User: A phenylalanine sits in a loop near the end of my target, a bacterial RelE/ParE family toxin from a type II toxin-antitoxin system. How does this antibody Fv meet it?

Target: MTVAWSPRAISHLADLRAYIARDRPTAAGRVANGLLSAVEALAELPNLGRPGRVSGTRELVVPGTPYVIPYRPRGDHLEIIAVFHGR

Starting Fv: VH: EVQLVQSGAEVKKPGSSVKVSCKASGYDIDDYTMHWVRQAPGQGLEWIGEIHALMDYIKYNQKFKDRATLTVDKSTSTAYMELSSLRSEDTAVYYCARSRHTSPPGVLDVWGQGTLVTVSS VL: DIQMTQSPSSVSASVGDRVTITCKASQSIGTDLAWYQQKPGKSPKLLIYKTNYLESGVPSRFSDSGSGTDFTLTISSLQPEDFATYFCQQFWSDPVTFGGGTKVEIK

Here is the predicted structure of the unmutated complex.
């Protein structure tokens, strides 16, 4: 199964990377790569995340980060909807 | 030109409800969290809650949990805050304000103009 | 809930003075603090967040410092348009909480 990032999710990832990088450039790369790796795991295990509040969605809580990644199946792929700060 | 435009001032009797609207323009309301904050006359700021309509994320300040309802109509890009069982101490200016989800969450970068709600018998 | 305590509650100063406002959190909030300016009859306006992230269009005379529990906002040379009330706000945890405000009056 393939994974597709929505334009919104791409923008969120770019924004959080830029924000972290203002103080901690190395950590920014590490967090962004961690989020990308967690999403790759969904391609193999699409039910890894918990059921989302919106019907038909699931949420991946990314260990070691404050971020939550909502996603949903879309025919032949998983759509990454957004990247949220769990605060 | 991001704007949050709120509904007009309201005068209410104790025990009634009020619903304040906040129309967003110049941005996609699904990309930001909408907060509601109030300010009693001559007082500081008090957070009521927040809503993100994309994933139905809603949080309330425990103080308001039983009386406040936050909603969004995505088709009109309008957020609503309803407060029920009004008391005289609910007299305040009610603000909507937005924050990003991710960087940084919870920082209120654009505010509505405020809606005065007066509760008097 | 995280309590935010501002001091002083008011200050009178002359144009050109350096003004310092403090904000204390009841527990550590890292650097997750924002400052707002509110003029009479207006909504609050974001100034600075997360230690010297200056919002676009905010004059460079505004700065902040601190981490953990103790924070300051500094106006390096007070201007007539800086007459306002200033609020701190933590965004580390829910519920979002604000300081009680500091009114800056021009002598």
């Amino acid at each position: 199964m393939t994974v597709a990032w929505s334009p919104r999710a791409i923008s969120h990832l770019a924004d959080l990377r830029a924000y972290i990088a203002r103080d901690r450039p190395t950590a920014a790369g590490r967090v962004a790569n961690g989020l990308l790796s967690a999403v790759e795991a969904l391609a193999e295990l699409p039910n890894l995340g918990r059921p989302g509040r919106v019907s038909g969605t699931r949420e991946l809580v990314v260990p070691g980060t404050p971020y939550v990644i909502p996603y949903r199946p879309r025919g032949d792929h998983l759509e990454i909807i957004a990247v949220f700060h769990g605060r | 030109e991001v704007q949050l435009v709120q509904s007009g001032a309201e005068v209410k009797k104790p025990g009634s409800s009020v619903k304040v609207s906040c129309k967003a323009s110049g941005y996609d309301i699904d990309d930001y969290t909408m907060h509601w904050v109030r300010q009693a006359p001559g007082q500081g700021l008090e957070w009521i809650g927040e809503i993100h309509a994309l994933m139905d994320y809603i949080k309330y300040n425990q103080k308001f949990k039983d009386r406040a309802t936050l909603t969004v109509d995505k088709s009109t890009s309008t957020a609503y805050m309803e407060l029920s069982s009004l008391r005289s101490e609910d007299t305040a200016v009610y603000y909507c304000a937005r924050s990003r989800h991710t960087s940084p969450p919870g920082v209120l970068d654009v505010w509505g103009q405020g809606t005065l709600v007066t509760v008097s018998s | 809930d995280i309590q935010m305590t501002q001091s002083p509650s008011s200050v009178s100063a002359s144009v050109g003075d350096r003004v310092t406002i403090t904000c204390k959190a009841s527990q550590s909030i890292g650097t997750d603090l924002a400052w707002y300016q509110q003029k009479p009859g207006k909504s609050p306006k974001l100034l600075i967040y997360k230690t010297n992230y200056l919002e676009s269009g905010v004059p460079s005379r505004f700065s902040d410092s601190g981490s953990g529990t103790d924070f300051t906002l500094t106006i390096s040379s007070l201007q007539p348009e800086d007459f306002a009330t200033y609020f701190c706000q933590q965004f580390w945890s829910d519920p979002v909480t604000f300081g009680g405000g500091t009114k800056v009056e021009i002598k």

Advisor: Heavy-chain loops gather around that residue, F84, while acidic side chains pair with the target's R8 and R87. All structures and outcomes here are computed predictions rather than laboratory measurements. H: and L: mark the binder's heavy and light chains, target residues have no prefix, and numbering runs sequentially along each chain. The starting Fv is our baseline until a mutant outranks it.

User: What does H:I58->T do?

Advisor: H:I58, in CDR-H2, only grazes R53. The change is expected to make little difference, so the baseline stays. Threonine grazes R53 too, suggesting that neither side chain contributes much.

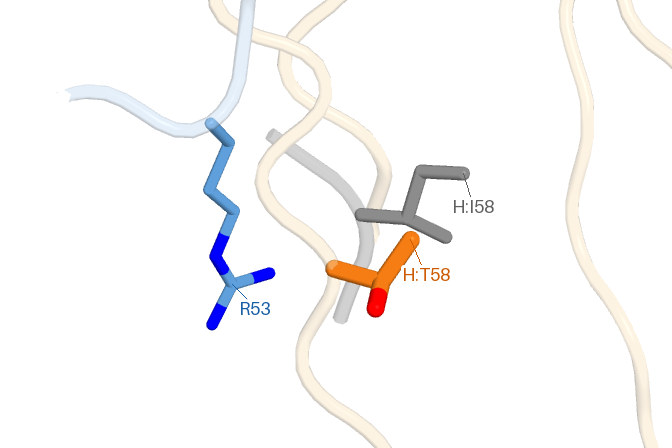
H:I58->T beside R53, with the old side chain gray, the new one orange and target residues blue. Here and below, any dashes link polar atoms that lie close in one sampled model; the text goes by what most predictions agree on, which may be fewer bonds.

User: And H:D30->T?

Advisor: This CDR-H1 aspartate lies just within reach of R8. Replacing it is expected to hurt badly, and the mutant has no reliably modelled complex. So light a contact hardly explains that, though the charge may attract R8 or the side chain may support the loop.

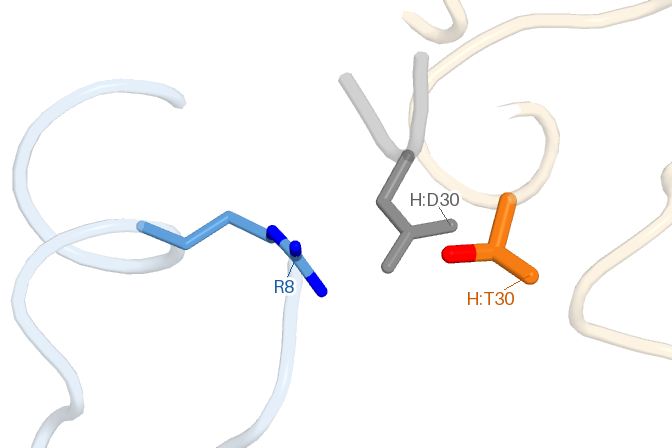
H:D30->T near the target's R8.

User: What about H:D30->Q, H:L54->D and H:M55->E together?

Advisor: H:D30 skims R8. In CDR-H2, H:L54 rests against R8 and I81, and H:M55 against T57, P70 and F84. The trio is expected to hurt severely, leaving no trustworthy placement on the target. Putting acids on a largely nonpolar patch is probably costly, but that cannot be separated from losing H:D30.

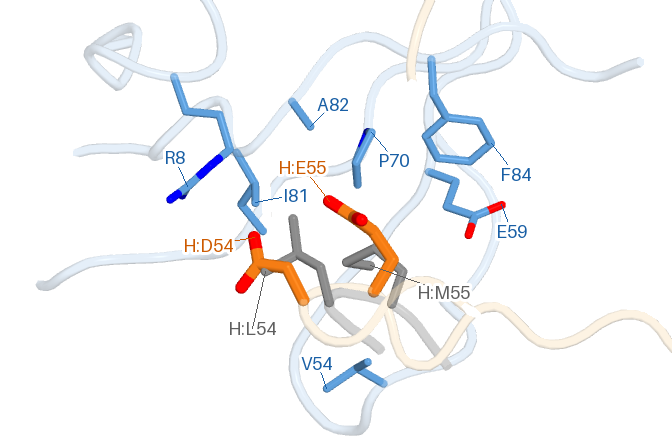
H:L54->D and H:M55->E with R8, V54, P70, I81 and F84.

User: How does H:T102->M fare?

Advisor: H:T102, in CDR-H3, touches F84. The predicted effect is about neutral, and threonine stays. Methionine lies against H12, L16 and V83 instead, perhaps exchanging one contact for others of similar worth.

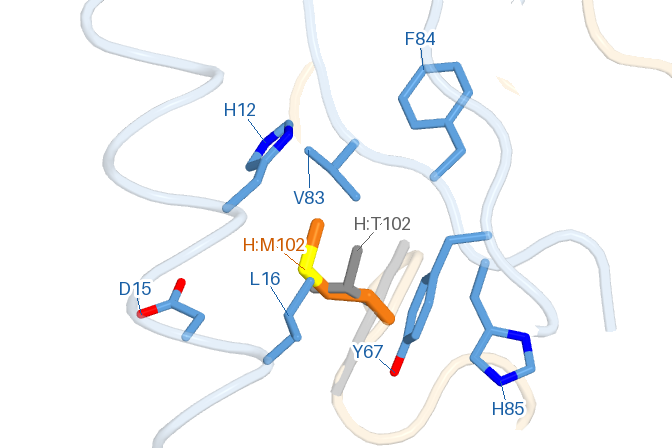
H:T102->M among H12, L16, V83 and F84.

User: What happens with H:Y57->D?

Advisor: This CDR-H2 tyrosine leans on R53, E59 and F84, and hydrogen-bonds to E59. Aspartate is expected to hurt a great deal. Its contacts cannot be predicted with confidence, but repulsion from the acidic E59 is a plausible cause.

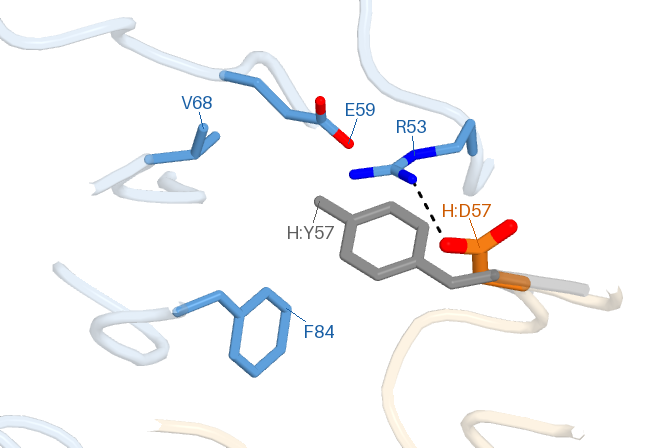
H:Y57->D with R53, E59, V68 and F84.

User: And H:D28->E?

Advisor: H:D28, in CDR-H1, forms a salt bridge with R8. The change is expected to hurt heavily, although it preserves the charge. No dependable arrangement emerges, so it is only a guess that the extra methylene disturbs the bridge or the loop.

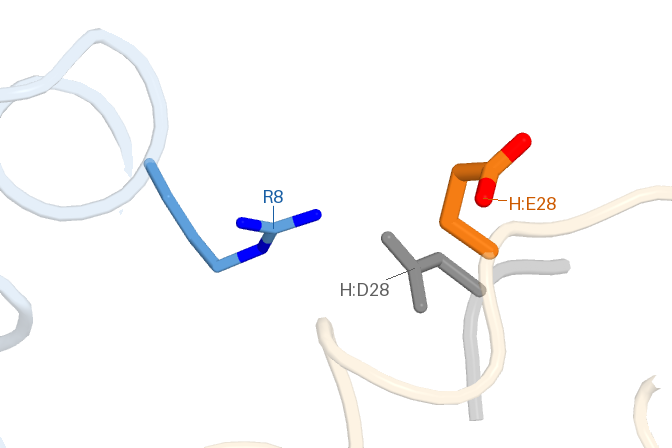
H:D28->E next to R8.

User: What about H:H52->E?

Advisor: The histidine, in CDR-H2, sits against F84. Glutamate is expected to help greatly, and this mutant becomes the baseline. The F84 contact persists. Nearby, H:D56 gains a salt bridge with R53 and H:M55 reaches I81, while H:Y57 slips off R53. The benefit may come from the loop settling differently, with added negative charge suiting an arginine-rich site.

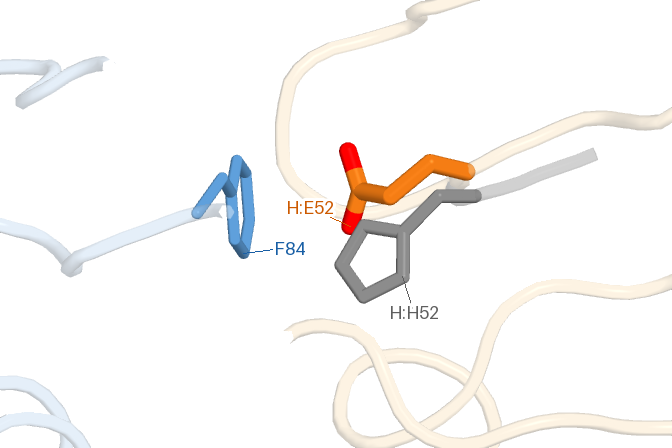
H:H52->E against F84.

User: From there, what do H:E52->Q, H:H101->I and H:S103->Q do?

Advisor: H:E52 touches F84. In CDR-H3, H:H101 also meets F84 and shares a backbone-to-backbone hydrogen bond with H85, while H:S103 touches Y19. Together the changes are expected to help, and all three enter the baseline.

H:Q52 still meets F84. H:I101 keeps the histidine's contacts and adds H12. H:Q103 spans Y19, Y67 and H85, hydrogen-bonding to Y67. Elsewhere, H:D31 gains a hydrogen bond to H12, though CDR-H2 gives up some packing. A closer CDR-H3 fit is a likely reason, but no single change can take the credit.

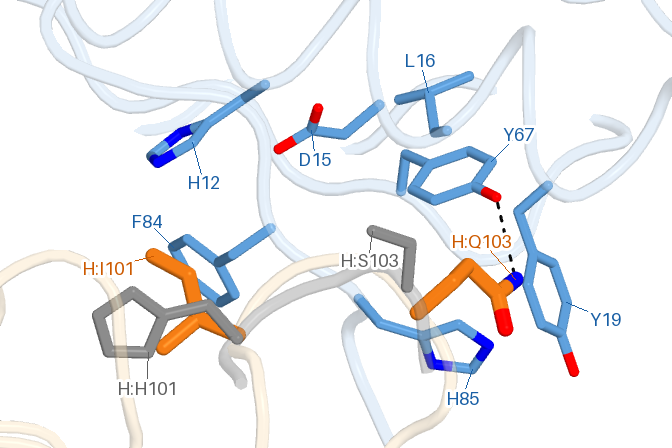
H:H101->I and H:S103->Q with H12, Y19, Y67, F84 and H85.

User: How about H:I101->L?

Advisor: The isoleucine nestles against H12 and F84 while its backbone bonds to H85. Leucine is expected to hurt, so isoleucine stays. The backbone bond survives, but the packing disappears, as does the bond from H:D31 to H12. Since these side chains are isomers, the position of the branch probably matters more than hydrophobicity alone.

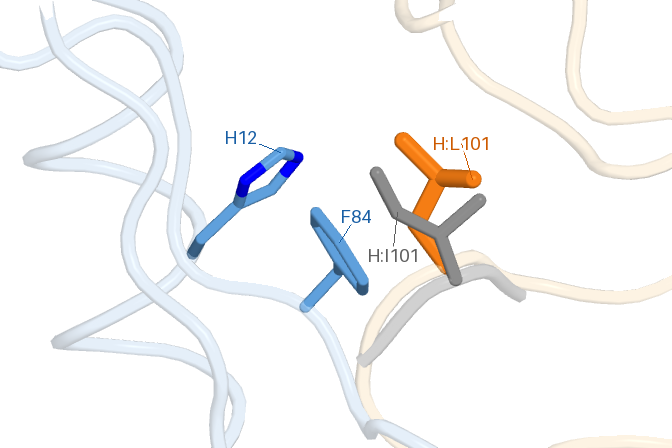
H:I101->L beside H12 and F84.

User: What does H:P104->F do?

Advisor: This CDR-H3 proline rests on Y19. The mutant is predicted to be level with the baseline and is not kept. Phenylalanine also rests on Y19. H:R100 trades its salt bridge with D15 for contact with Y19, and L:K50 loses touch with that tyrosine. Gains and losses may roughly cancel.

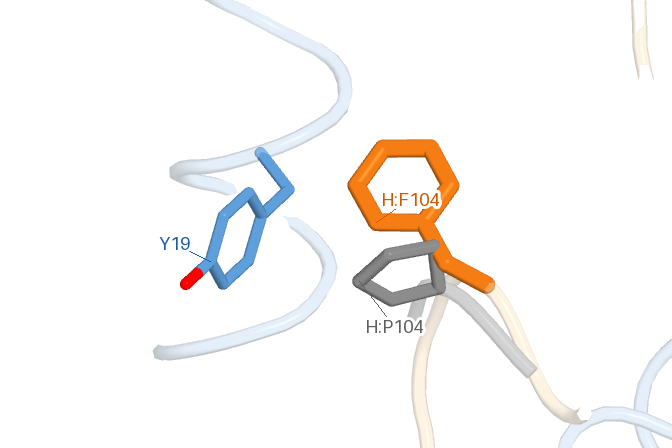
H:P104->F against Y19.

User: And H:Y57->S?

Advisor: In the current baseline, the tyrosine contacts R53 and F84 and hydrogen-bonds to E59. Serine is expected to neither help nor hurt, so tyrosine remains. Serine hydrogen-bonds to R53, while H:D56 loses its bonds to that arginine and meets V54. The ring thus seems dispensable here, which points to charge as aspartate's problem, although that mutant has a different baseline.

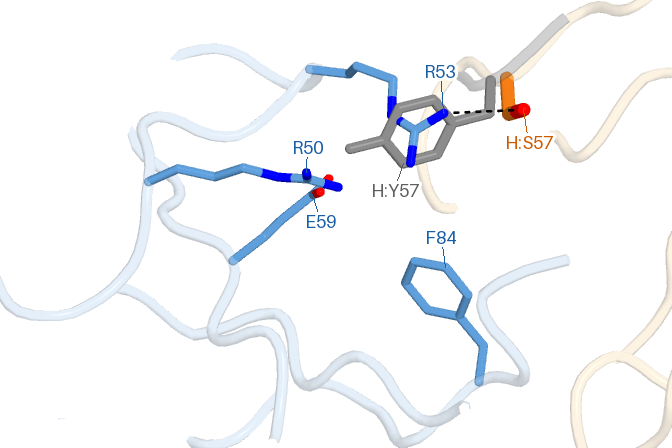
H:Y57->S with R50, R53, E59 and F84.

User: What happens with H:D31->E?

Advisor: H:D31, in CDR-H1, makes a salt bridge with R8 and a hydrogen bond to H12. The change is expected to help, and it joins the baseline. Glutamate keeps both interactions and also lies along R8, while H:K59 gains a hydrogen bond to the G86 backbone. Extra length probably improves the fit here, in contrast to the same substitution at H:D28.

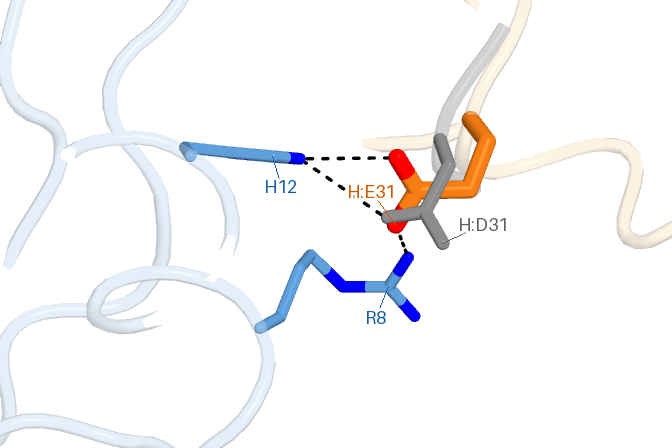
H:D31->E beside R8 and H12.

User: What about H:L54->H, H:I58->Y and H:R100->K?

Advisor: H:L54 presses on I81, H:I58 brushes R53, and H:R100 in CDR-H3 pairs with D15. This set is expected to hurt sharply and is dropped. Histidine only skims R8, I81 and A82, whereas tyrosine packs against R53 and hydrogen-bonds to it, and lysine keeps the D15 bridge. Elsewhere, H:I101 loses H12 and H:Q103 loses L16. Poorer nonpolar packing may outweigh the new bond, but the responsible change is not isolated.

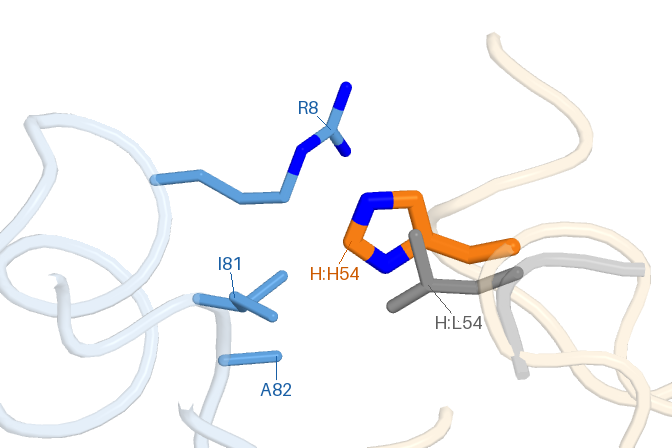
H:L54->H near R8, I81 and A82.

User: How do H:D28->T, H:Q103->L and L:Y53->R fare?

Advisor: H:D28 pairs with R8, and H:Q103 touches L16 and Y19 while hydrogen-bonding to Y67. L:Y53, in CDR-L2, lies against Y19 and R22. The combination is expected to hurt greatly, so the baseline holds. Threonine makes no lasting contact, and leucine retains only Y19. Arginine keeps the tyrosine's packing and bonds to the Y19 backbone, but brings positive charge close to R22. That repulsion and the lost bonds to R8 and Y67 could each contribute.

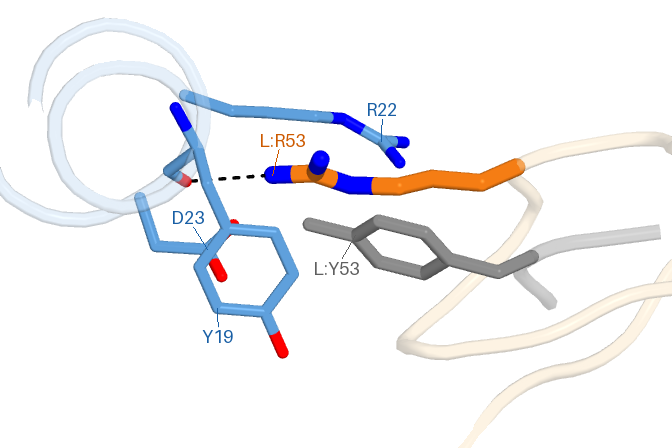
L:Y53->R with Y19, R22 and D23.

User: And H:Q52->E, H:Q103->P and L:P95->Y?

Advisor: In this baseline H:Q52 only brushes F84, H:Q103 meets L16, Y19 and Y67, and L:P95 in CDR-L3 has no consistent target contact. These changes are expected to hurt and are not kept. Glutamate sits against F84, and the new tyrosine finds no steady partner. Proline touches L16, Y19, Y67 and H85 but lacks the hydrogen bond to Y67. Losing that bond may matter, as may reshaping loops by adding or removing proline; the effects cannot be separated.

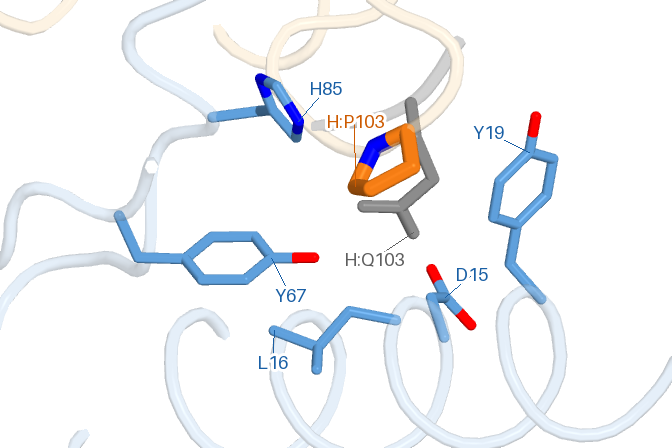
H:Q103->P among L16, Y19, Y67 and H85.

User: Which design ranks highest overall?

Advisor: The one carrying H:D31->E, H:H52->Q, H:H101->I and H:S103->Q, which together are expected to help greatly relative to the start. Its interface is predicted with confidence.

Final Fv: VH: EVQLVQSGAEVKKPGSSVKVSCKASGYDIDEYTMHWVRQAPGQGLEWIGEIQALMDYIKYNQKFKDRATLTVDKSTSTAYMELSSLRSEDTAVYYCARSRITQPPGVLDVWGQGTLVTVSS VL: DIQMTQSPSSVSASVGDRVTITCKASQSIGTDLAWYQQKPGKSPKLLIYKTNYLESGVPSRFSDSGSGTDFTLTISSLQPEDFATYFCQQFWSDPVTFGGGTKVEIK

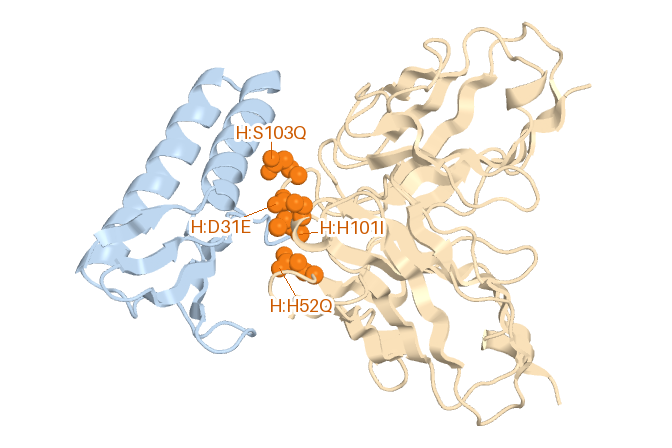
The whole final complex, with the target pale blue, the binder pale orange and side chains that differ from the start as orange spheres.

User: So what does this target want from a binder?

Advisor: The predictions favor acids around R8, each of a suitable length: aspartate at H:28 and H:30, and glutamate at H:31. Other charged partners are H:E50 and L:D94 for R87 and H:R100 for D15, though no mutant isolates their value.

Around F84 and its neighbors, they favor well-fitted nonpolar side chains: H:I101 on H12 and F84, with its backbone bonded to H85, and, judging from combined changes, H:L54 on I81 and H:M55 on V54, T57 and P70. At H:52, glutamate outranks histidine, and glutamine serves in the best combination. H:P104, L:K50 and L:Y53 cover Y19, beside H:Q103, whose amide can hydrogen-bond to Y67.

The predictions argue against disturbing H:D28 or H:D30, placing aspartate at H:57 near E59, or using leucine at H:101. Less certainly, they disfavor polar replacements at H:54 and H:55 and positive charge beside R22. Threonine at H:58, methionine at H:102, phenylalanine at H:104 and serine at H:57 appear tolerated, with no expected gain.